Substitutions in a minibinder against a DUF3876 protein

The target is a DUF3876 domain-containing protein from Dysgonomonadaceae.

Target sequence: MKKKKRPRKQPFAQCPLVHLTGRWVNNSGSPPVRIYKGSHSYHIEFEYQDGTKVDTRIAVVQDKMIFDMFGRIELAYDEENDLLLVASEGSYKRDSLE

Starting binder, 67 residues: PPSFEEIVERVLRSFGLDQSEVEEAVERFRRFLERRGYPLDDPEAIEAALRRFLYAFLRFLERLRRQ

A model of the two together, with the target as the first chain:
Amino acid sequence: MKKKKRPRKQPFAQCPLVHLTGRWVNNSGSPPVRIYKGSHSYHIEFEYQDGTKVDTRIAVVQDKMIFDMFGRIELAYDEENDLLLVASEGSYKRDSLE
Amino acid sequence: PPSFEEIVERVLRSFGLDQSEVEEAVERFRRFLERRGYPLDDPEAIEAALRRFLYAFLRFLERLRRQ
Repeated sequence: MKKKKRPRKQPFAQCPLVHLTGRWVNNSGSPPVRIYKGSHSYHIEFEYQDGTKVDTRIAVVQDKMIFDMFGRIELAYDEENDLLLVASEGSYKRDSLE
Repeated sequence: PPSFEEIVERVLRSFGLDQSEVEEAVERFRRFLERRGYPLDDPEAIEAALRRFLYAFLRFLERLRRQ
């Protein structure tokens, strides 16, 4: 959807989503996810074990990040630990080289 | 021809859900497909959607069962 319109004097305080772009992995068998910017909005893309990928738009409503996968699911960021928290799946770490 | 509900319930048969959970799962999958424009009166399209979204739906079913 629409990027936030940038007011001339407002601090650029949004977009925890831009900070969250990239690939994230969970060590408990949950599918990896990727957060990316599409044409009009950010998306979360789940990668399943048969190679299929399902993505959906992330909406920001009242400072909550949410997406729809058989219902509304909350997405949050644990800044202290750099963890992506996906309410349906648990905690994810960035997918980094070892 | 089998209805949307019959097709989806056949997949759900082995998951140990009670009746209210089955009804919720069918409704959630229906709404998910409707929002994506799938024709829910075409058994072949429903079967294709089940194959495409199988693992996503299984993750949802696992969460539903644990509640």

Nothing here has been tested at the bench, so every structure and every effect on binding is a model's prediction.

What are p.Phe29Leu, p.Phe32Ile and p.Tyr55Phe together likely to do to binding? Likely diminish it greatly, so the starting design remains the incumbent, the best so far. In that design, Phe29 and Phe32 on helix 2 lie against target Phe70, with Phe32 also reaching Met69, while Tyr55 on helix 3 meets target Tyr48, Gln49 and Asp50. The mutant cannot be placed reliably, and no single substitution can be blamed.

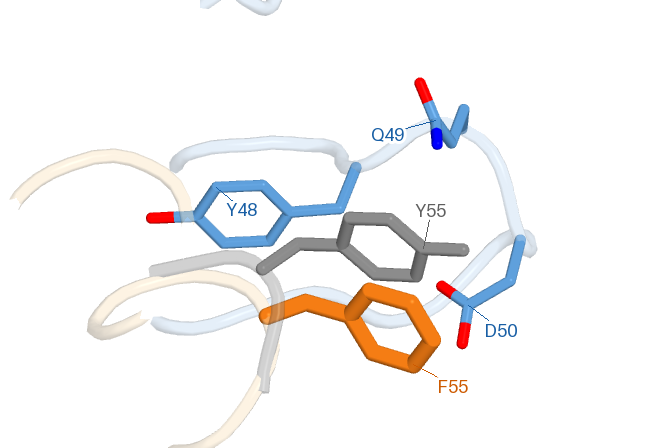
The p.Tyr55Phe substitution beside target Tyr48, Gln49 and Asp50, with the old side chain gray, the new one orange and target residues blue. Each close-up shows one of several predicted models, with close polar atoms joined by dashes; the discussion ignores those that don't recur across predictions.

Does the p.Arg63Lys mutant bind more tightly than the incumbent? No, it is predicted to bind less tightly. Arg63, on helix 3, rests against target Ser88 and forms a salt bridge with Glu89. Lysine keeps the charge but hydrogen-bonds to target Ser30 instead, and binder Arg59 loses touch with target Pro31. Charge alone apparently does not preserve this arrangement.

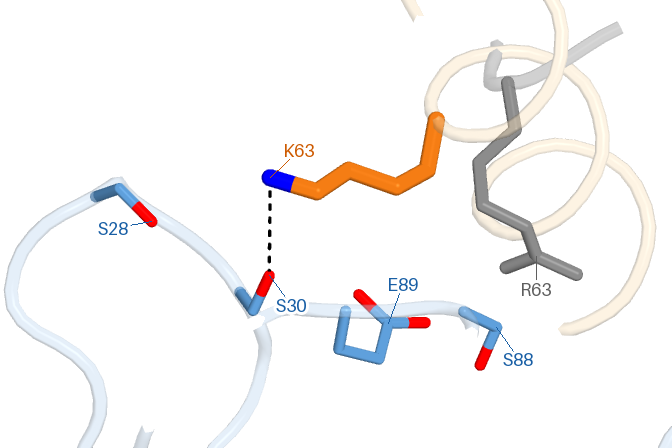
The p.Arg63Lys substitution near target Ser28, Ser30, Ser88 and Glu89, with the old binder laid onto the new pose.

If we introduce p.Glu23Arg, should we expect the binder to improve? No, expect no meaningful change. Neither side chain at this helix 2 position makes lasting contact with the target, which may be why reversing the charge is tolerated. Binder Arg59 comes to lie against target Glu89, but the incumbent stays.

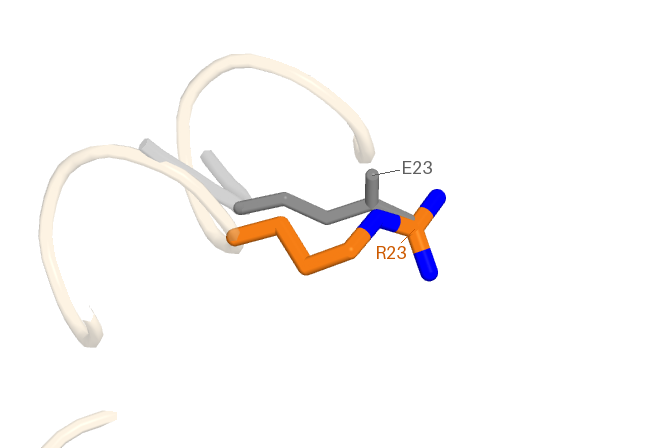
The p.Glu23Arg substitution, with no target residue close enough to draw.

Do p.Arg28Gln, p.Phe29Leu and p.Phe53Gln give better affinity than the incumbent has? No, predicted affinity is far poorer. Arg28, on helix 2, normally hydrogen-bonds to the backbone of target Phe70 and, like Phe29, leans on that residue. Phe53, on helix 3, covers target Val54. Losing aromatic rings and a charged group plausibly removes too much, but the mutant has no trustworthy pose to show which matters.

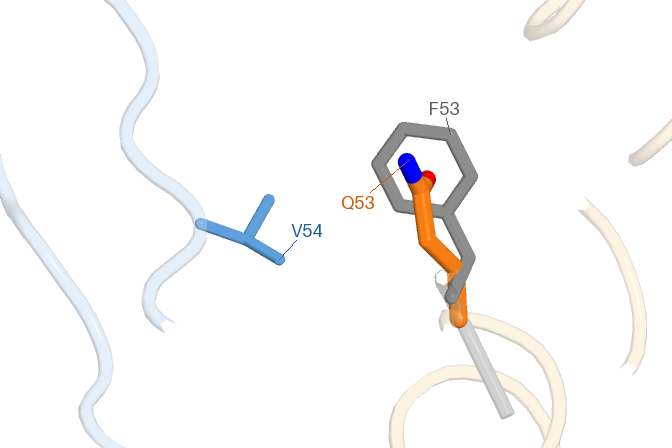
The p.Phe53Gln substitution beside target Val54, with the mutant laid onto the earlier design's pose.

Is p.Phe53Asn a gain, a loss or neutral for binding? A predicted loss. Phenylalanine offers a broad, greasy face to Val54 on a target strand, whereas the small, polar asparagine only grazes it. This single substitution suggests that the hydrophobic cover matters.

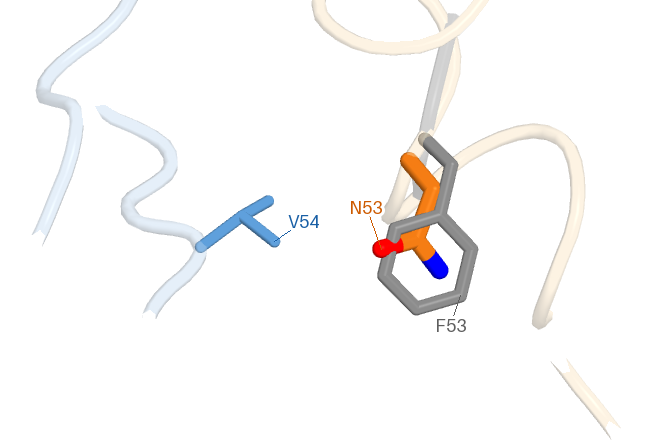
The p.Phe53Asn substitution beside target Val54.

Does p.Phe60Met make the binder bind better? No, it binds worse in the model. Both residues at this helix 3 position contact target Phe70, though a flexible methionine may fit it less well than a ring. Binder Arg63 also shifts, trading its salt bridge with target Glu89 for hydrogen bonds to the backbone of Met69 and Phe70. Either difference could contribute.

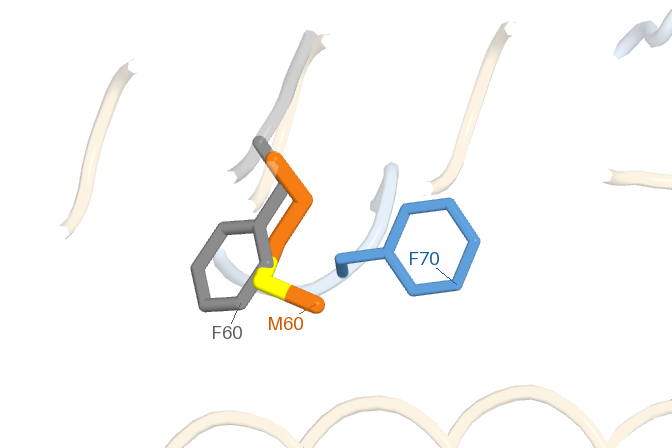
The p.Phe60Met substitution beside target Phe70.

What is p.Phe57Trp likely to do to binding? Likely diminish it sharply. Old and new rings on helix 3 both sit against target Phe70, so the contacts do not explain the drop. The larger tryptophan may simply be too bulky for the space.

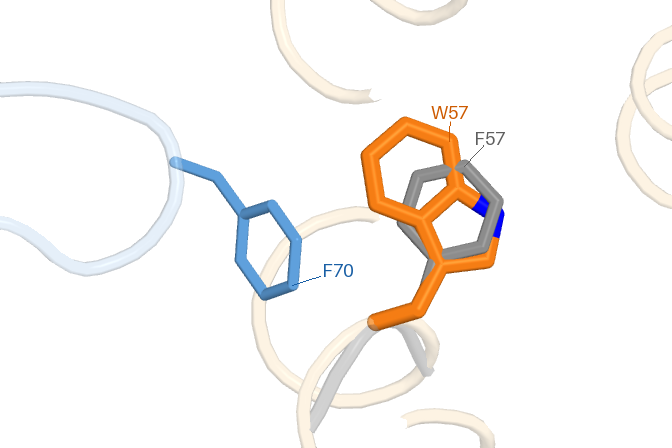
The p.Phe57Trp substitution beside target Phe70.

Does a mutant with p.Arg28Ser, p.Arg52Gln and p.Phe53Leu bind more tightly than the incumbent? No, far less tightly, by prediction. The short Ser28 gives up arginine's hydrogen bond and packing with target Phe70. On helix 3, Arg52 only brushes target Thr52, and glutamine is just as tentative with Thr52, Lys53 and Val54. Leu53 still covers target Val54. The loss at position 28 is the most visible suspect, but it is not isolated.

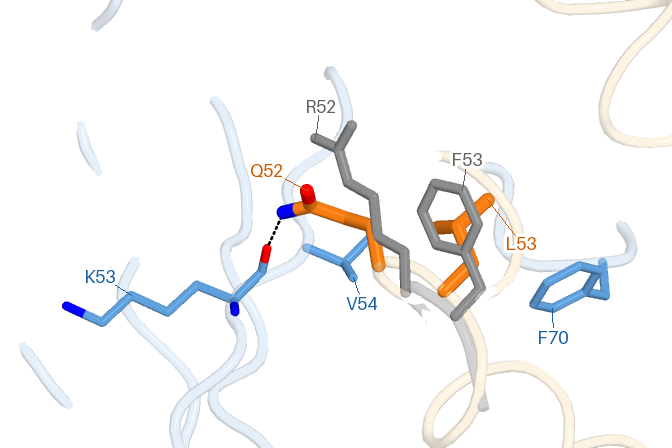
The p.Arg52Gln and p.Phe53Leu substitutions near target Lys53, Val54 and Phe70.

If we introduce p.Tyr55Thr, should we expect an improvement? Yes, an improvement is expected, and this mutant becomes the incumbent. Threonine lets go of target Gln49 but stays against Tyr48 and Asp50 and adds a hydrogen bond to Asp50. A hydroxyl held close to the helix seems to suit this acidic loop residue better than one at the end of a ring. The gain comes even though binder Arg59 slips off target Pro31, and Arg63 off target Ser88.

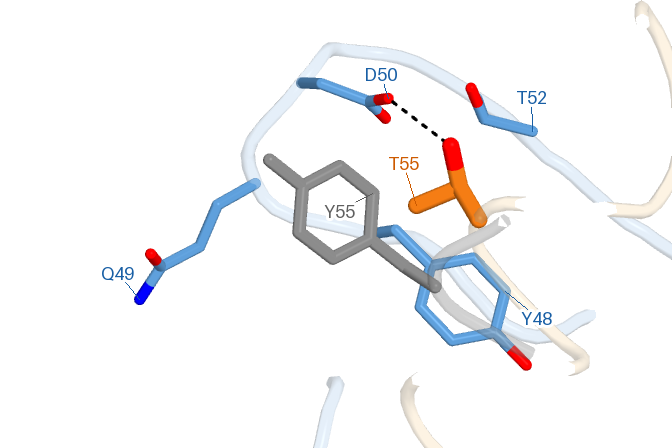
The p.Tyr55Thr substitution near target Tyr48, Gln49, Asp50 and Thr52.

Does p.Ala56Val give better affinity than the new incumbent has? No, much poorer predicted affinity, with no dependable bound pose. Ala56, on helix 3, tucks its methyl group against target Tyr48 and Phe70. A branched valine probably cannot fit there without pushing the surfaces apart.

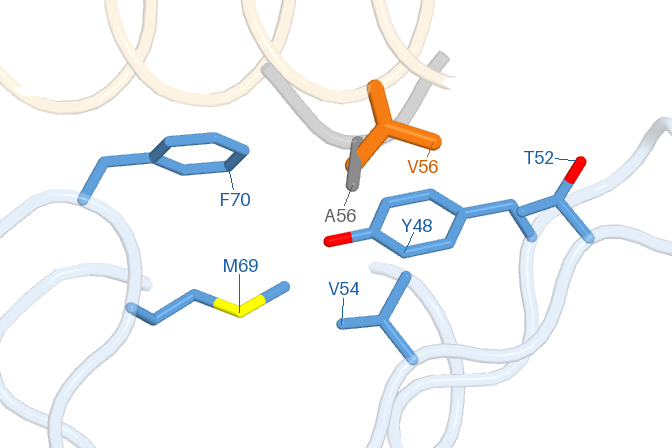
The p.Ala56Val substitution among target Tyr48, Thr52, Val54, Met69 and Phe70.

Does p.Arg36Glu count as a gain, a loss or neutral? A large predicted loss. Arg36, on helix 2, donates a hydrogen bond to the backbone of target Asp55. Glutamate cannot do that, only skims target Thr56, and may be repelled by the nearby aspartate. A new hydrogen bond from binder Arg63 to the backbone of target Glu89 does not compensate.

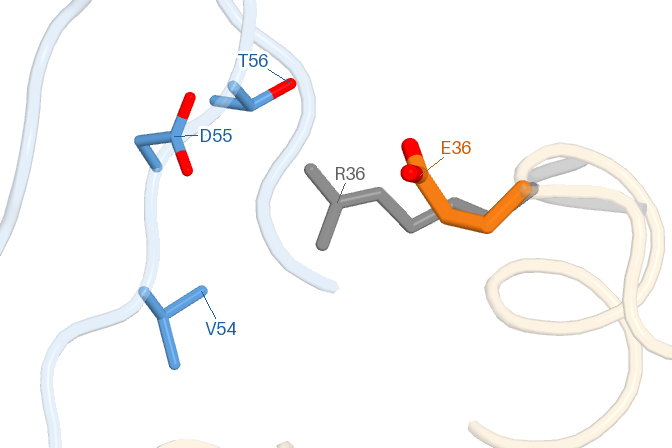
The p.Arg36Glu substitution near target Val54, Asp55 and Thr56.

Do p.Arg31Asn, p.Arg59His and p.Arg63Leu make the binder bind better? Yes, predicted binding goes up, and all three join Thr55 in the incumbent. Position 31, on helix 2, has no lasting target contact either way. On helix 3, Arg59 touches target Tyr48 and hydrogen-bonds to the Gly29 backbone. Histidine drops that bond but nestles against target Pro31, Tyr48 and Glu89, hydrogen-bonding to Glu89. Leu63 gives up arginine's salt bridge with Glu89 while lying against both it and Ser88. Compact side chains may fit these loops better, though the credit belongs to the set.

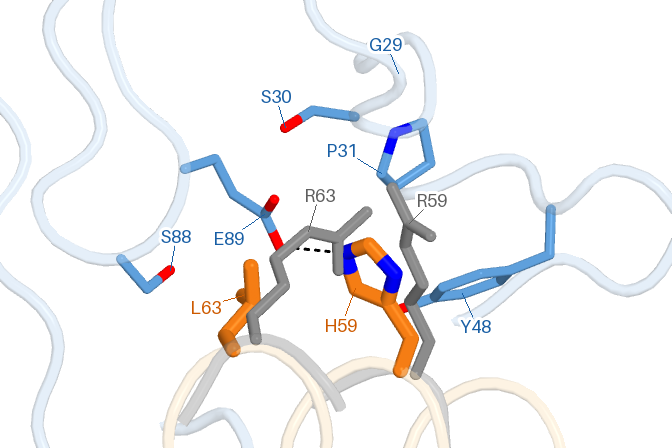
The p.Arg59His and p.Arg63Leu substitutions near target Gly29, Ser30, Pro31, Tyr48, Ser88 and Glu89.

What is p.Phe53Asn likely to do on this background? Likely diminish binding a great deal. Asparagine makes only glancing contact with target Val54 and Phe70, and binder Phe32 loses its contact with target Asp68. Declines on both backgrounds support the need for a substantial hydrophobic side chain here.

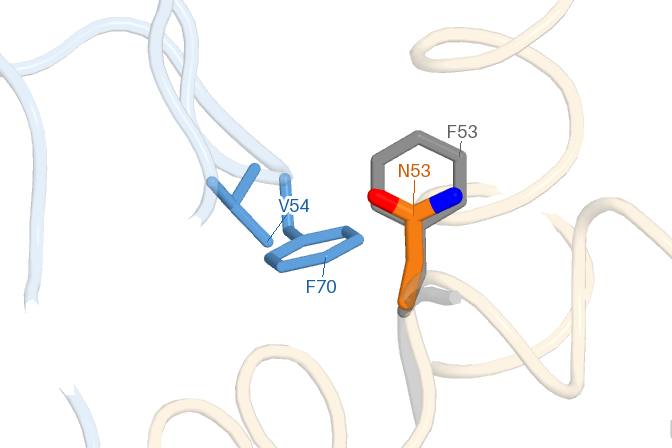
The p.Phe53Asn substitution near target Val54 and Phe70.

Does the p.Leu63Lys mutant bind more tightly than the incumbent? No, it is modelled as binding about as tightly, so leucine stays. Lysine leaves target Ser88 but keeps against Glu89, forms a salt bridge with it and hydrogen-bonds to Ser30. With His59 already engaging Glu89, the charge at position 63 may be optional.

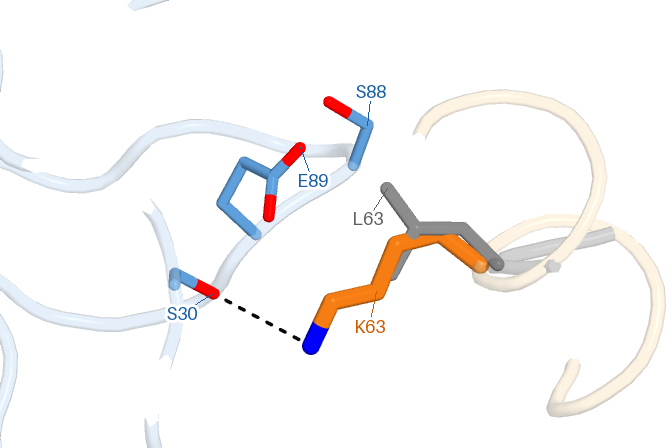
The p.Leu63Lys substitution near target Ser30, Ser88 and Glu89.

Should we expect p.Ala45Glu to improve the binder? No, expect essentially the same binding. Neither alanine nor glutamate at this helix 3 position engages the target consistently, so the added charge probably has little to act on. The substitution is not kept.

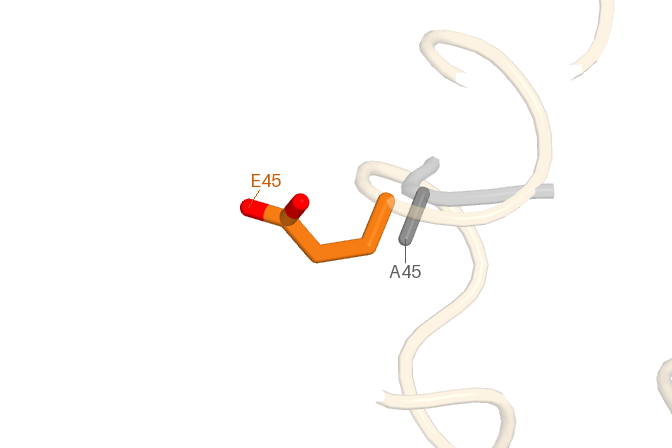
The p.Ala45Glu substitution, with no target residue near enough to draw.

Do p.Phe32Met, p.Thr55Asp and p.Leu63Lys give better affinity than the incumbent has? No, computed affinity is far poorer, and the model cannot settle on a pose. The incumbent's Phe32 rests on target Asp68 and Phe70, and its Thr55 hydrogen-bonds to target Asp50. Methionine removes a ring, and aspartate would put like charges together. Since Lys63 alone is neutral, suspicion falls on the other two, separately or jointly.

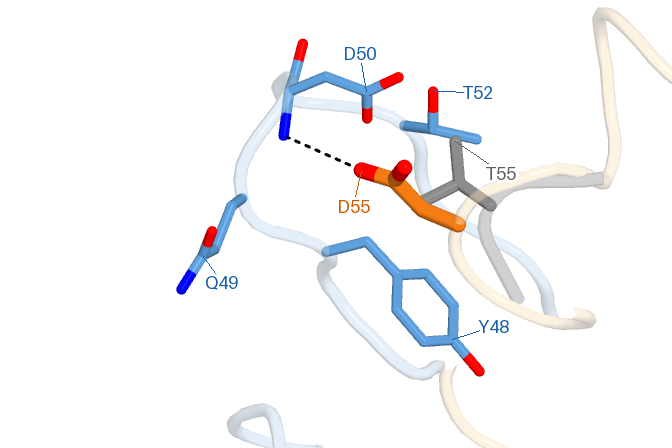
The p.Thr55Asp substitution near target Tyr48, Gln49, Asp50 and Thr52.

The best design overall carries p.Arg31Asn, p.Tyr55Thr, p.Arg59His and p.Arg63Leu. It is predicted to bind far better than the starting design, with a confidently modelled interface.

Final binder: PPSFEEIVERVLRSFGLDQSEVEEAVERFRNFLERRGYPLDDPEAIEAALRRFLTAFLHFLELLRRQ

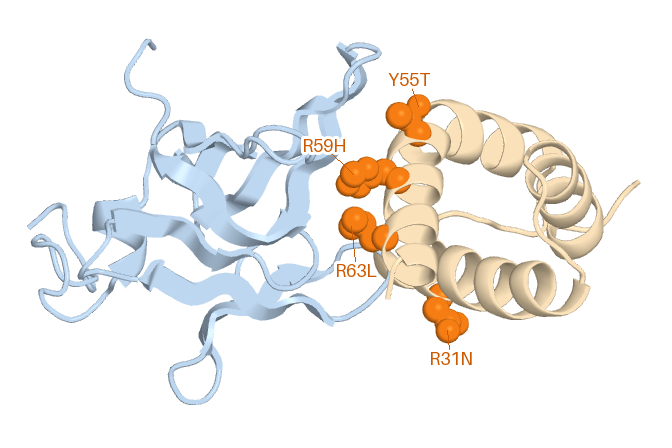
The whole final complex, with the target pale blue, the binder pale orange and side chains that differ from the start as orange spheres.

The predictions favor a closely fitted hydrophobic cradle for target Phe70, built from binder Phe29, Phe32, Phe57 and Phe60, with a small Ala56 against target Tyr48 and Phe70 and with Phe53 covering target Val54. Around this core, the best design keeps Arg28 and Arg36 to hydrogen-bond to the backbone of target Phe70 and Asp55 respectively, and Arg35, never varied, for a salt bridge with target Asp68. The model prefers the short hydroxyl-bearing Thr55 beside target Asp50 and, near target Glu89, His59 paired with leucine or lysine at 63.

The predictions argue against extra bulk at binder positions 56 and 57, a small polar residue at 53, methionine at 60, and negative charge at 36 or, less certainly, 55. Positions 23 and 45 tolerate the charge changes tried, with no predicted benefit.